# Designing an antibody against ribosomal protein uL29

The binder, an antibody Fv, covers a mostly helical surface on large ribosomal subunit protein uL29 from an Elusimicrobiota bacterium. One helix presents largely polar and acidic side chains, while another presents phenylalanines among basic residues and leads into a tail.

Target: MKKQELKNMTEQELSLNLEESQKTLFGYEIRHRTSPLKNPMEIRTLRRHIARIKTIFKERFNRKDQHGKI

Starting antibody: VH: QVQLVQSGGEVKKPGASVKVSCKASGYTSTNYGMSWVRQAPGQGLEWMGWIVEVLDLKKYAQKVQGRVSMTIDTHTSTANMELRSLRSDDTAVYYCAKEPEDSRELLSNLNLDVWGQGTTVTVSS VL: DVVMTQSPLSLPVTLGQPASISCRSSQSLLDSNGNNLLSWFQQRPGQSPRRLIYKGSNRSSGVPDRFSGSGSGTDFTLKISRVEAEDVGVYYCMQIVTARATFGGGTKVEIK

In silico complex, binder last:
């Protein structure tokens, strides 16, 4: 999913996507150790996706944190 | 159904530290936050801080900033709050509290729906 | 920090009569989605707090419908339509619109 599409998601949509992505990554990591994945780049792509979601949450938190200042 | 079980009460001397633990059970999400609230004897509720470990986000009340540390061990589902340089006015019941399991509002997880039983910390010379 | 002011500090009520508790904030509690990020809590004697209302007017699961929340922006009200003996306790409002949450000072409800 492109970074711009993620930025338009609600907090609820991002949270669900993050949880699903983490579960999928865990499944890939278990499967890869017992039976090599068809495309090992899938783990790297998914890790980058998770990192993008976390960055968006941190950006939104910073705006909320600044809201509590003068 | 989420349950929060806190560690037992403690008596401390001024200048010491205390660590209060809060074990969560009965939830299915790994992306949760935890808030800490205290209540001095005969006083109202005082929010101390909030943590979402998976996002590496924390915020502490100004009154305790610099003296408090909050962590969540996601493997054991245990949150910890450490308060250092204790003073007599830190005597209080300390509560952990978290959002409903299905909220999916990580930045709005201050919806303190589930509360622990409280941990009494007494600071006396 | 956002200051939350509750009134009255003490509210003696007669069983079966209505009760009304006010909470005012030093700034708007509306978020960008139009939600009022204000919750109400009940603390019965000797117990942990219990959430009654979230986002200004939504009752938590298991909360009787005699409890209702209303208001917007900076002025909020918790109403108990007919007070029962089990409603004795201290009631708190709390805002979460900013990164540092704040509680009101509390309103003690007693049966007279």
């Amino acid at each position: 999913m492109k970074k711009q599409e993620l930025k338009n998601m609600t907090e609820q949509e991002l949270s669900l996507n993050l949880e699903e992505s983490q579960k999928t990554l865990f499944g890939y990591e278990i499967r890869h150790r017992t039976s090599p994945l068809k495309n090992p780049m899938e783990i790297r792509t998914l890790r980058r996706h998770i990192a993008r979601i976390k960055t968006i949450f941190k950006e939104r938190f910073n705006r909320k944190d600044q809201h509590g200042k003068i | 159904q989420v349950q929060l079980v806190q560690s037992g009460g403690e008596v401390k001397k001024p200048g010491a530290s205390v660590k209060v633990s809060c074990k969560a059970s009965g939830y299915t999400s790994t992306n949760y936050g935890m808030s800490w609230v205290r209540q001095a004897p005969g006083q109202g509720l005082e929010w101390m801080g909030w943590i979402v470990e998976v996002l590496d986000l924390k915020k502490y009340a100004q009154k305790v900033q610099g003296r408090v540390s909050m962590t969540i061990d996601t493997h054991t589902s245990t949150a910890n709050m450490e308060l250092r340089s204790l003073r007599s006015d830190d005597t209080a019941v300390y509560y952990c509290a978290k959002e409903p399991e299905d909220s999916r509002e990580l930045l709005s997880n201050l919806n303190l729906d589930v509360w622990g039983q409280g941990t009494t910390v007494t600071v006396s010379s | 920090d956002v200051v939350m002011t509750q009134s009255p500090l003490s509210l003696p009520v007669t069983l079966g009569q209505p009760a009304s508790i006010s909470c005012r904030s030093s700034q708007s509690l509306l978020d960008s989605n139009g939600n009022n990020l204000l919750s109400w809590f009940q603390q019965r004697p000797g117990q942990s707090p219990r959430r009654l209302i979230y986002k200004g007017s939504n009752r938590s699961s298991g909360v009787p419908d005699r409890f209702s929340g209303s208001g917007s922006g900076t002025d909020f009200t918790l109403k108990i339509s007919r007070v029962e003996a089990e409603d004795v306790g201290v009631y708190y409002c709390m805002q979460i619109v900013t990164a540092r949450a704040t509680f009101g000072g509390g309103t003690k409800v007693e049966i007279k």

All structures and binding outcomes here come from computation, not measurement. H: and L: mark heavy- and light-chain residues, numbered sequentially along each chain; unprefixed residues are the target's. Each round is compared with the parent, the best design so far.

## Round 1

What is the expected binding outcome of arginine in place of H:Thr30 and isoleucine in place of H:Leu107? H:Thr30 makes no lasting contact. H:Leu107, in CDR-H3, lies against Glu11, Phe57, Arg60 and Phe61, its backbone hydrogen-bonding to Glu11 and Lys64.

Prediction: Probably improved binding, and both changes carry forward. H:Ile107 keeps the Glu11 bond and its packing with Phe57, Arg60 and Phe61, but loses the rest. H:Arg30 stays free, and H:Arg104 gains Ser15. Isoleucine may fit the aromatic patch better, though neither change is tested alone.

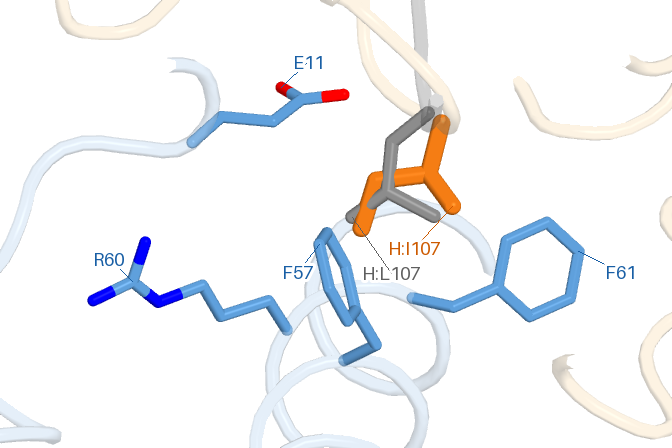
Isoleucine in place of H:Leu107 beside Glu11, Phe57, Arg60 and Phe61, with the old side chain gray, the new orange and target residues blue. Each close-up shows one of several predicted models, with close polar atoms joined by dashes; some don't hold up in repeat predictions, and the text doesn't count them.

## Round 2

Does binding get worse or better with glycine in place of H:Ser29, tyrosine in place of H:Leu55, leucine in place of H:Arg104 and phenylalanine in place of L:Val97? H:Ser29 grazes Glu19, and L:Val97 grazes Lys64. H:Leu55 rests on Lys54 and Phe57. H:Arg104 lies along Gln12, Ser15 and Leu16 and salt-bridges Glu19.

Prediction: Much worse, most likely. H:Leu104 keeps the packing but cannot pair with Glu19, a plausible cost. H:Tyr55 reaches Ser15 and Leu18, and L:Phe97 meets His67, yet H:Asn31 loses its Gln22 bond and H:Leu106 its packing.

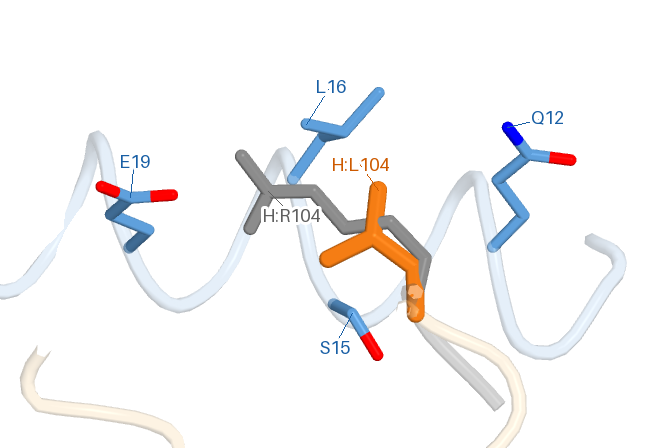
Leucine in place of H:Arg104, with Gln12, Ser15, Leu16 and Glu19.

## Round 3

How would phenylalanine in place of H:Leu106 and alanine in place of H:Ser108 alter the interaction? Both CDR-H3 residues hydrogen-bond to Glu11 through their backbones. H:Ser108 also uses its hydroxyl, and H:Leu106 touches Ser15 and Phe57.

Prediction: They would weaken it. H:Phe106 retains the packing but loses its backbone bond, and H:Ala108 has no hydroxyl to offer. Glu11's carboxylate probably misses these donors.

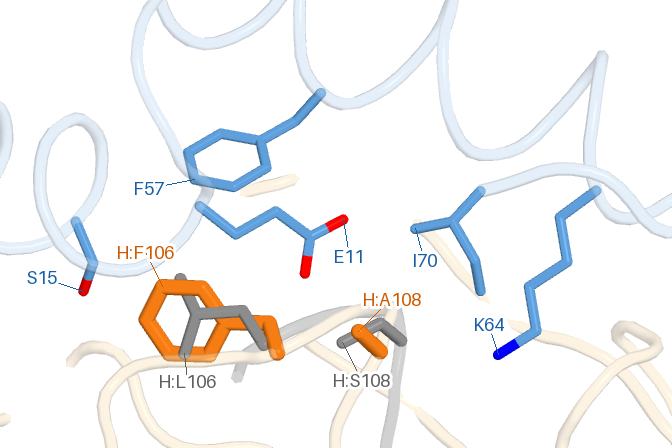
Phenylalanine in place of H:Leu106 and alanine in place of H:Ser108, near Glu11, Ser15 and Phe57.

## Round 4

Are threonine in place of H:Ser103 and tryptophan in place of H:Leu110 deleterious to binding? In CDR-H3, H:Ser103 only brushes Gln12, and H:Leu110 stays clear of the target.

Prediction: No, they are neutral, and the parent stays. H:Thr103 still brushes Gln12 and the tryptophan finds no partner, suggesting both positions are peripheral.

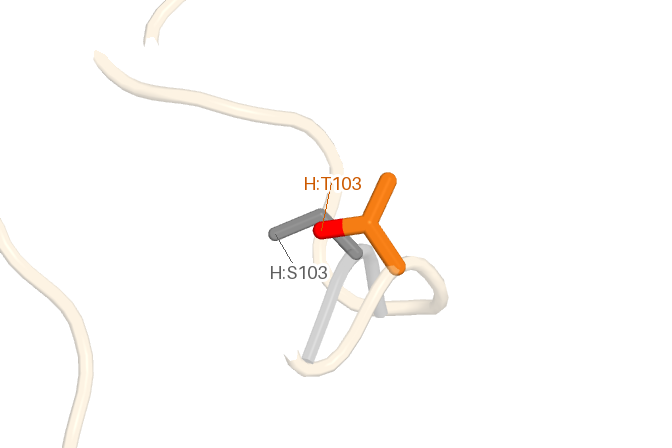
Threonine in place of H:Ser103, with no target residue close enough to draw.

## Round 5

Do glutamate in place of H:Asp102 and threonine in place of H:Ser103 reduce predicted affinity? H:Asp102 has no stable contact, and its neighbor skims Gln12.

Prediction: No, affinity seems steady, and neither is kept. The longer acid still reaches nothing, and threonine behaves like serine. H:Arg104 loses Ser15, as in round 4, at little apparent cost.

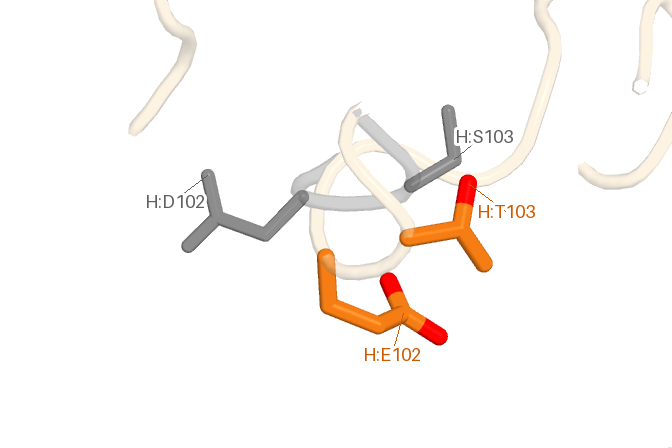
Glutamate in place of H:Asp102 and threonine in place of H:Ser103, with no target residue in drawing range.

## Round 6

What outcome is expected from asparagine in place of H:Leu106, isoleucine in place of L:Leu30, alanine in place of L:Leu37 and leucine in place of L:Ala99? H:Leu106 engages Glu11, Ser15 and Phe57. The CDR-L1 leucines make no lasting contact, while L:Ala99, in CDR-L3, sits against Phe61 and Asp65.

Prediction: Probably greatly diminished binding. No reliable complex emerges, so new contacts are unknown. Asparagine may suit Phe57 poorly, or leucine may crowd Phe61.

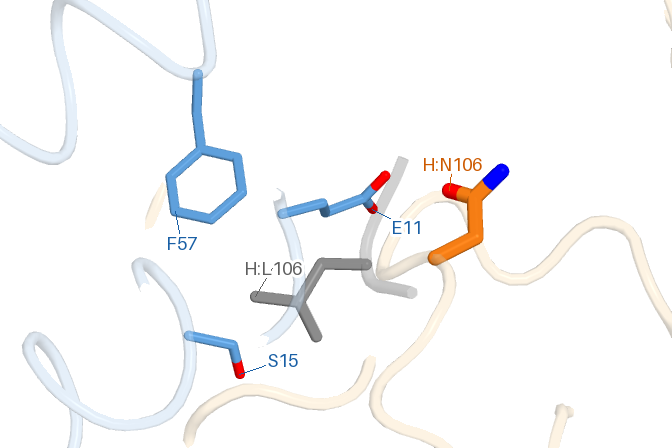
Asparagine in place of H:Leu106, overlaid on the parent's pose, with Glu11, Ser15 and Phe57.

## Round 7

Is binding worse or better with lysine in place of both H:Asn31 and H:Leu106, tyrosine in place of H:Ile107 and isoleucine in place of L:Ala99? H:Asn31, in CDR-H1, hydrogen-bonds to Gln22. The other three together cover Phe57 and Phe61.

Prediction: Far worse, most likely, with no dependable binding geometry. Added charge and bulk could disrupt the fit around the phenylalanines, but no single change can be blamed.

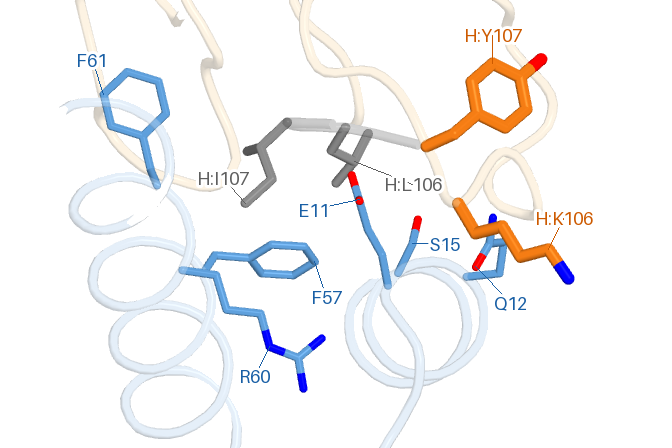
Lysine in place of H:Leu106 and tyrosine in place of H:Ile107, overlaid on the parent's pose, near Glu11, Phe57, Arg60 and Phe61.

## Round 8

How would isoleucine in place of H:Val54 and asparagine in place of H:Leu55 affect the interaction? In CDR-H2, H:Val54's backbone bonds to Lys54, while H:Leu55 rests on Lys54 and Phe57.

Prediction: They would weaken it. H:Ile54 contacts Leu18, Lys54 and Phe57. H:Asn55 bonds to the Lys54 backbone and touches Lys58, but leaves Phe57. H:Leu106 loses its packing and H:Glu105 its Gln12 bond, so the local gains may displace CDR-H3.

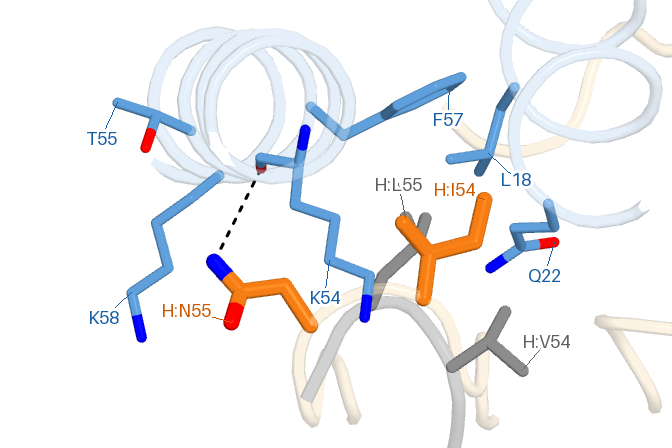
Isoleucine in place of H:Val54 and asparagine in place of H:Leu55, near Leu18, Lys54, Phe57 and Lys58.

## Round 9

Are leucine in place of H:Asn31 and isoleucine in place of H:Leu57 deleterious? H:Asn31 bonds to Gln22, and H:Leu57, in CDR-H2, leans on Lys58 and Phe61.

Prediction: Yes, severely, and the antibody cannot be placed with confidence. Leucine's side chain cannot hydrogen-bond to Gln22, and isoleucine's earlier branch may fit Phe61 badly. Either could be responsible.

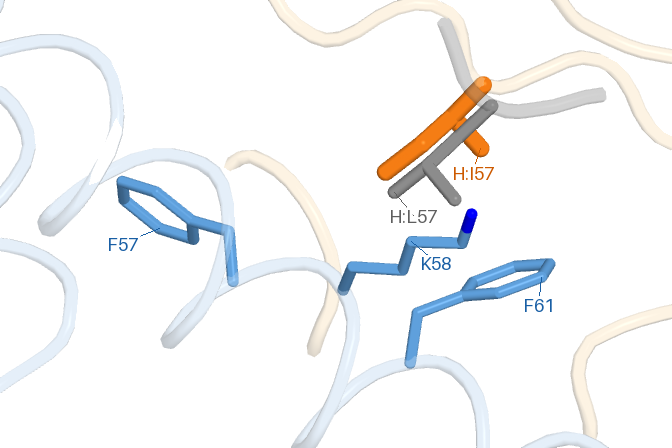
Isoleucine in place of H:Leu57, with Phe57, Lys58 and Phe61.

## Round 10

Do threonine in place of H:Ser29 and leucine in place of H:Glu105 lower predicted affinity? H:Ser29, in CDR-H1, grazes Glu19; H:Glu105, in CDR-H3, hydrogen-bonds to Gln12.

Prediction: No, affinity seems steady, and the parent remains. H:Thr29 still grazes Glu19, while H:Leu105 settles against Glu11 and Gln12. Packing, and one less negative charge near Glu11, may offset the lost bond.

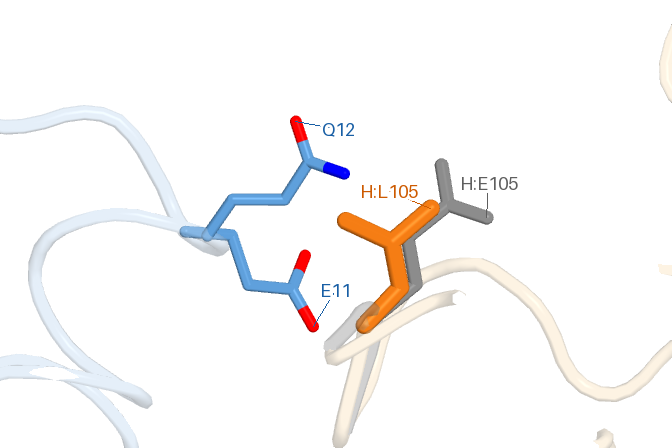
Leucine in place of H:Glu105, with Glu11 and Gln12.

## Round 11

What is the expected outcome of leucine in place of H:Val54 and proline in place of H:Leu55? The original pair supplies a backbone bond to Lys54 and packing against Lys54 and Phe57.

Prediction: Probably diminished binding. H:Leu54 meets Leu18 and Gln22 without the Lys54 bond, and H:Pro55 touches Leu18, Lys54 and Phe57. H:Asn31 switches from Gln22 to Ser15, and H:Glu105 releases Gln12. As in round 8, reshaping CDR-H2 seems to disturb other loops.

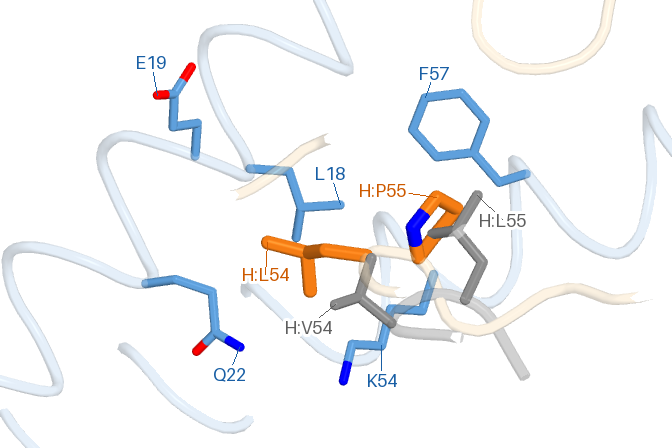
Leucine in place of H:Val54 and proline in place of H:Leu55, near Leu18, Gln22, Lys54 and Phe57.

## Round 12

Does binding worsen or improve with serine in place of H:Gly33, leucine in place of H:Ile107, valine in place of L:Ala99 and proline in place of L:Arg100? H:Ile107 engages Glu11, Phe57, Arg60 and Phe61; L:Ala99 touches Phe61 and Asp65. The others have no stable contact.

Prediction: It most likely worsens sharply, leaving no credible complex. Leucine at H:107 is accommodated in the starting design, so suspicion falls more on crowding at L:99 or altered loop shapes.

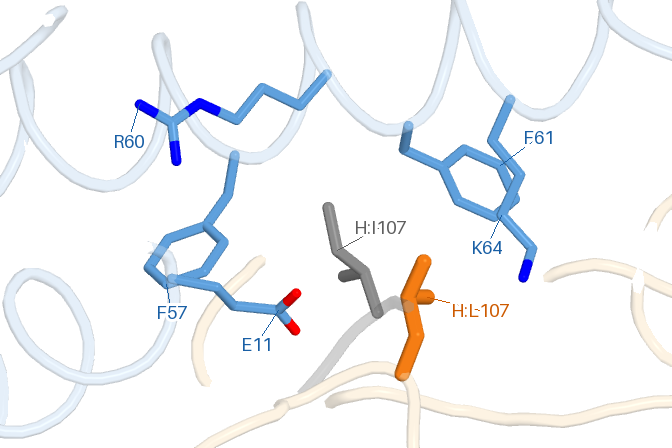
Leucine in place of H:Ile107, overlaid on the parent's pose, near Glu11, Phe57, Arg60 and Phe61.

## Round 13

How would aspartate in place of H:Leu55, glycine in place of H:Ser103, phenylalanine in place of H:Arg104 and tyrosine in place of H:Glu105 alter the interaction? H:Leu55 covers Lys54 and Phe57. The CDR-H3 trio lines Gln12, with H:Arg104 also pairing with Glu19.

Prediction: They would weaken it greatly, and no arrangement is trustworthy. Removing the Glu19 partner and putting a charge beside Phe57 are both plausible causes.

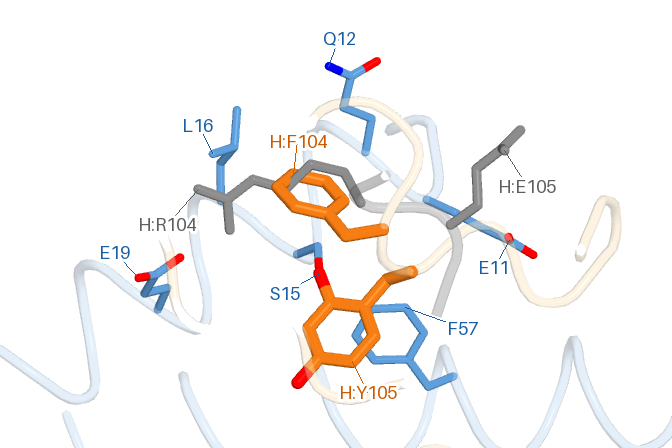
Phenylalanine in place of H:Arg104 and tyrosine in place of H:Glu105, near Glu11, Gln12, Leu16 and Glu19.

## Round 14

Are threonine in place of H:Arg104 and tryptophan in place of H:Ile107 deleterious? The arginine salt-bridges Glu19, and the isoleucine nestles among Phe57, Arg60 and Phe61.

Prediction: Yes, strongly, with no convincing complex. Threonine is short and uncharged, so cannot replace the salt bridge, and tryptophan may be too large for isoleucine's space.

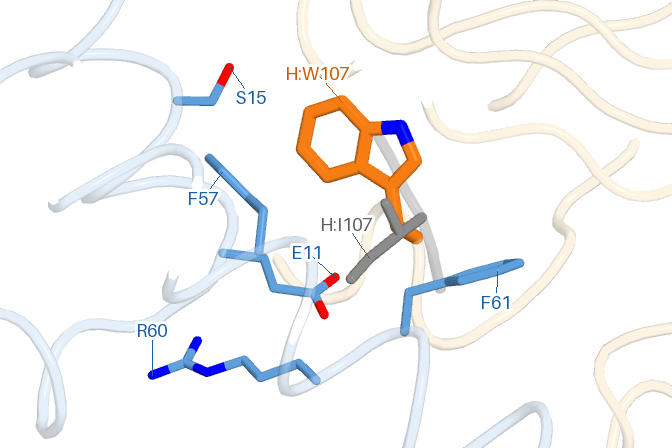
Tryptophan in place of H:Ile107, near Glu11, Phe57, Arg60 and Phe61.

## Round 15

Do aspartate in place of H:Asn111 and tyrosine in place of L:Ile96 reduce predicted affinity? H:Asn111, in CDR-H3, makes no lasting contact; L:Ile96, in CDR-L3, bonds to Lys64 through its backbone.

Prediction: No, affinity seems to increase, and both join the parent. Neither new residue holds the target, and H:Arg104 loses Ser15 and Leu16. The contacts do not explain the gain.

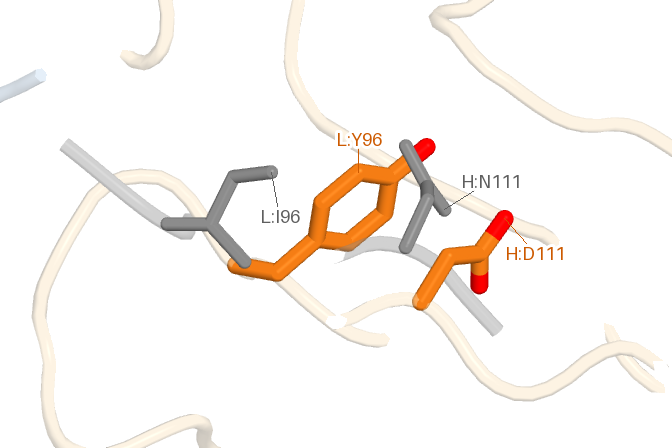
Aspartate in place of H:Asn111 and tyrosine in place of L:Ile96, with no target residue near enough to draw.

## Round 16

What outcome is expected from threonine in place of H:Ser103 and asparagine in place of L:Ser32? H:Ser103 skims Gln12, while L:Ser32, in CDR-L1, hydrogen-bonds to the Ile70 backbone.

Prediction: Probably unchanged binding, so neither is kept. L:Asn32 lets go of Ile70, and H:Arg104 regains Leu16. That bond to the target's tail may be worth little.

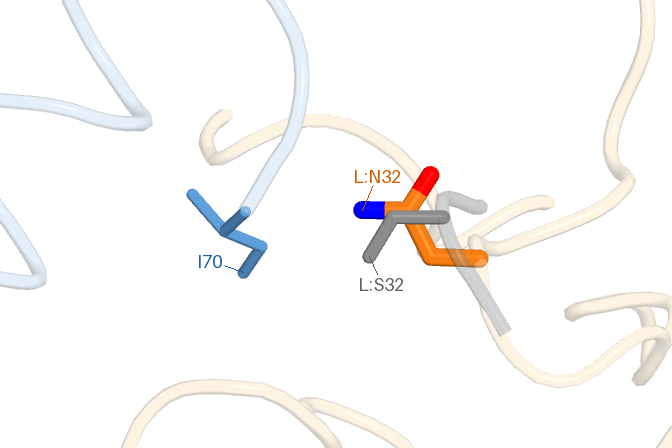
Asparagine in place of L:Ser32, with Ile70.

## Round 17

Is binding worse or better with leucine in place of H:Val52, glutamine in place of H:Lys58, threonine in place of H:Ser103 and leucine in place of L:Gln27? The two CDR-H2 residues lack stable contacts. H:Ser103 brushes Gln12, and L:Gln27, in CDR-L1, brushes Gly68.

Prediction: Better, most likely, and all four are kept. L:Leu27 lies against Lys69, whose long hydrocarbon stem can suit leucine. H:Tyr27 gains a Glu19 hydrogen bond, and H:Leu55 takes over Lys58 from H:Leu57. The other new side chains add no direct contact, and credit cannot be divided.

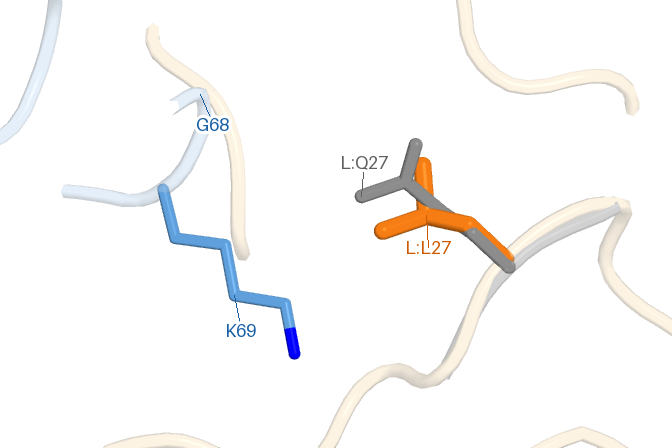
Leucine in place of L:Gln27, with Gly68 and Lys69.

## What this target wants

The best design combines rounds 1, 15 and 17. Its predicted binding is far better than the start's, with moderate confidence in the interface.

Final antibody: VH: QVQLVQSGGEVKKPGASVKVSCKASGYTSRNYGMSWVRQAPGQGLEWMGWILEVLDLQKYAQKVQGRVSMTIDTHTSTANMELRSLRSDDTAVYYCAKEPEDTRELISNLDLDVWGQGTTVTVSS VL: DVVMTQSPLSLPVTLGQPASISCRSSLSLLDSNGNNLLSWFQQRPGQSPRRLIYKGSNRSSGVPDRFSGSGSGTDFTLKISRVEAEDVGVYYCMQYVTARATFGGGTKVEIK

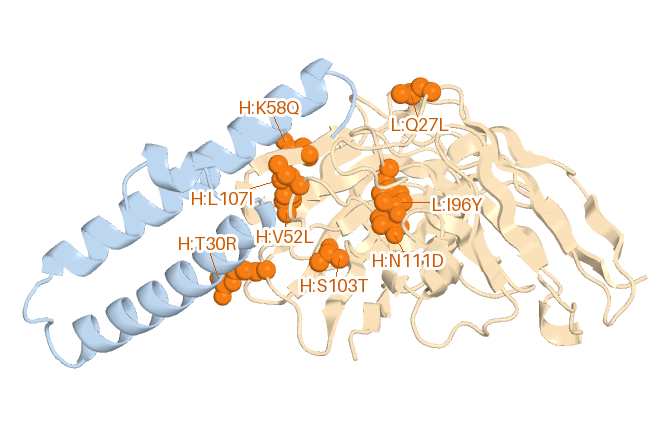
The final complex, with the target pale blue, the binder pale orange and side chains differing from the start as orange spheres.

The predictions favor hydrophobic cover for Phe57 and Phe61: H:Trp50, leucines at H:55, H:57 and H:106, isoleucine at H:107 and a small alanine at L:99. Around that patch they favor matched polar partners: the H:106–108 backbone and H:Ser108 hydroxyl for Glu11, H:Arg104 and H:Tyr27 for Glu19, H:Asn31 for Gln22, and H:Lys59 for Asp65. At the tail, L:Leu27 and L:Val97 flank Lys69. H:103 and H:105 appear more tolerant.

Since changes always come in groups, the cautions are inferences. The predictions disfavor removing the arginine at H:104, enlarging L:99, placing aromatics at H:106 or H:107, reshaping H:54 and H:55, and swapping the leucines beside Phe57 for polar or charged residues.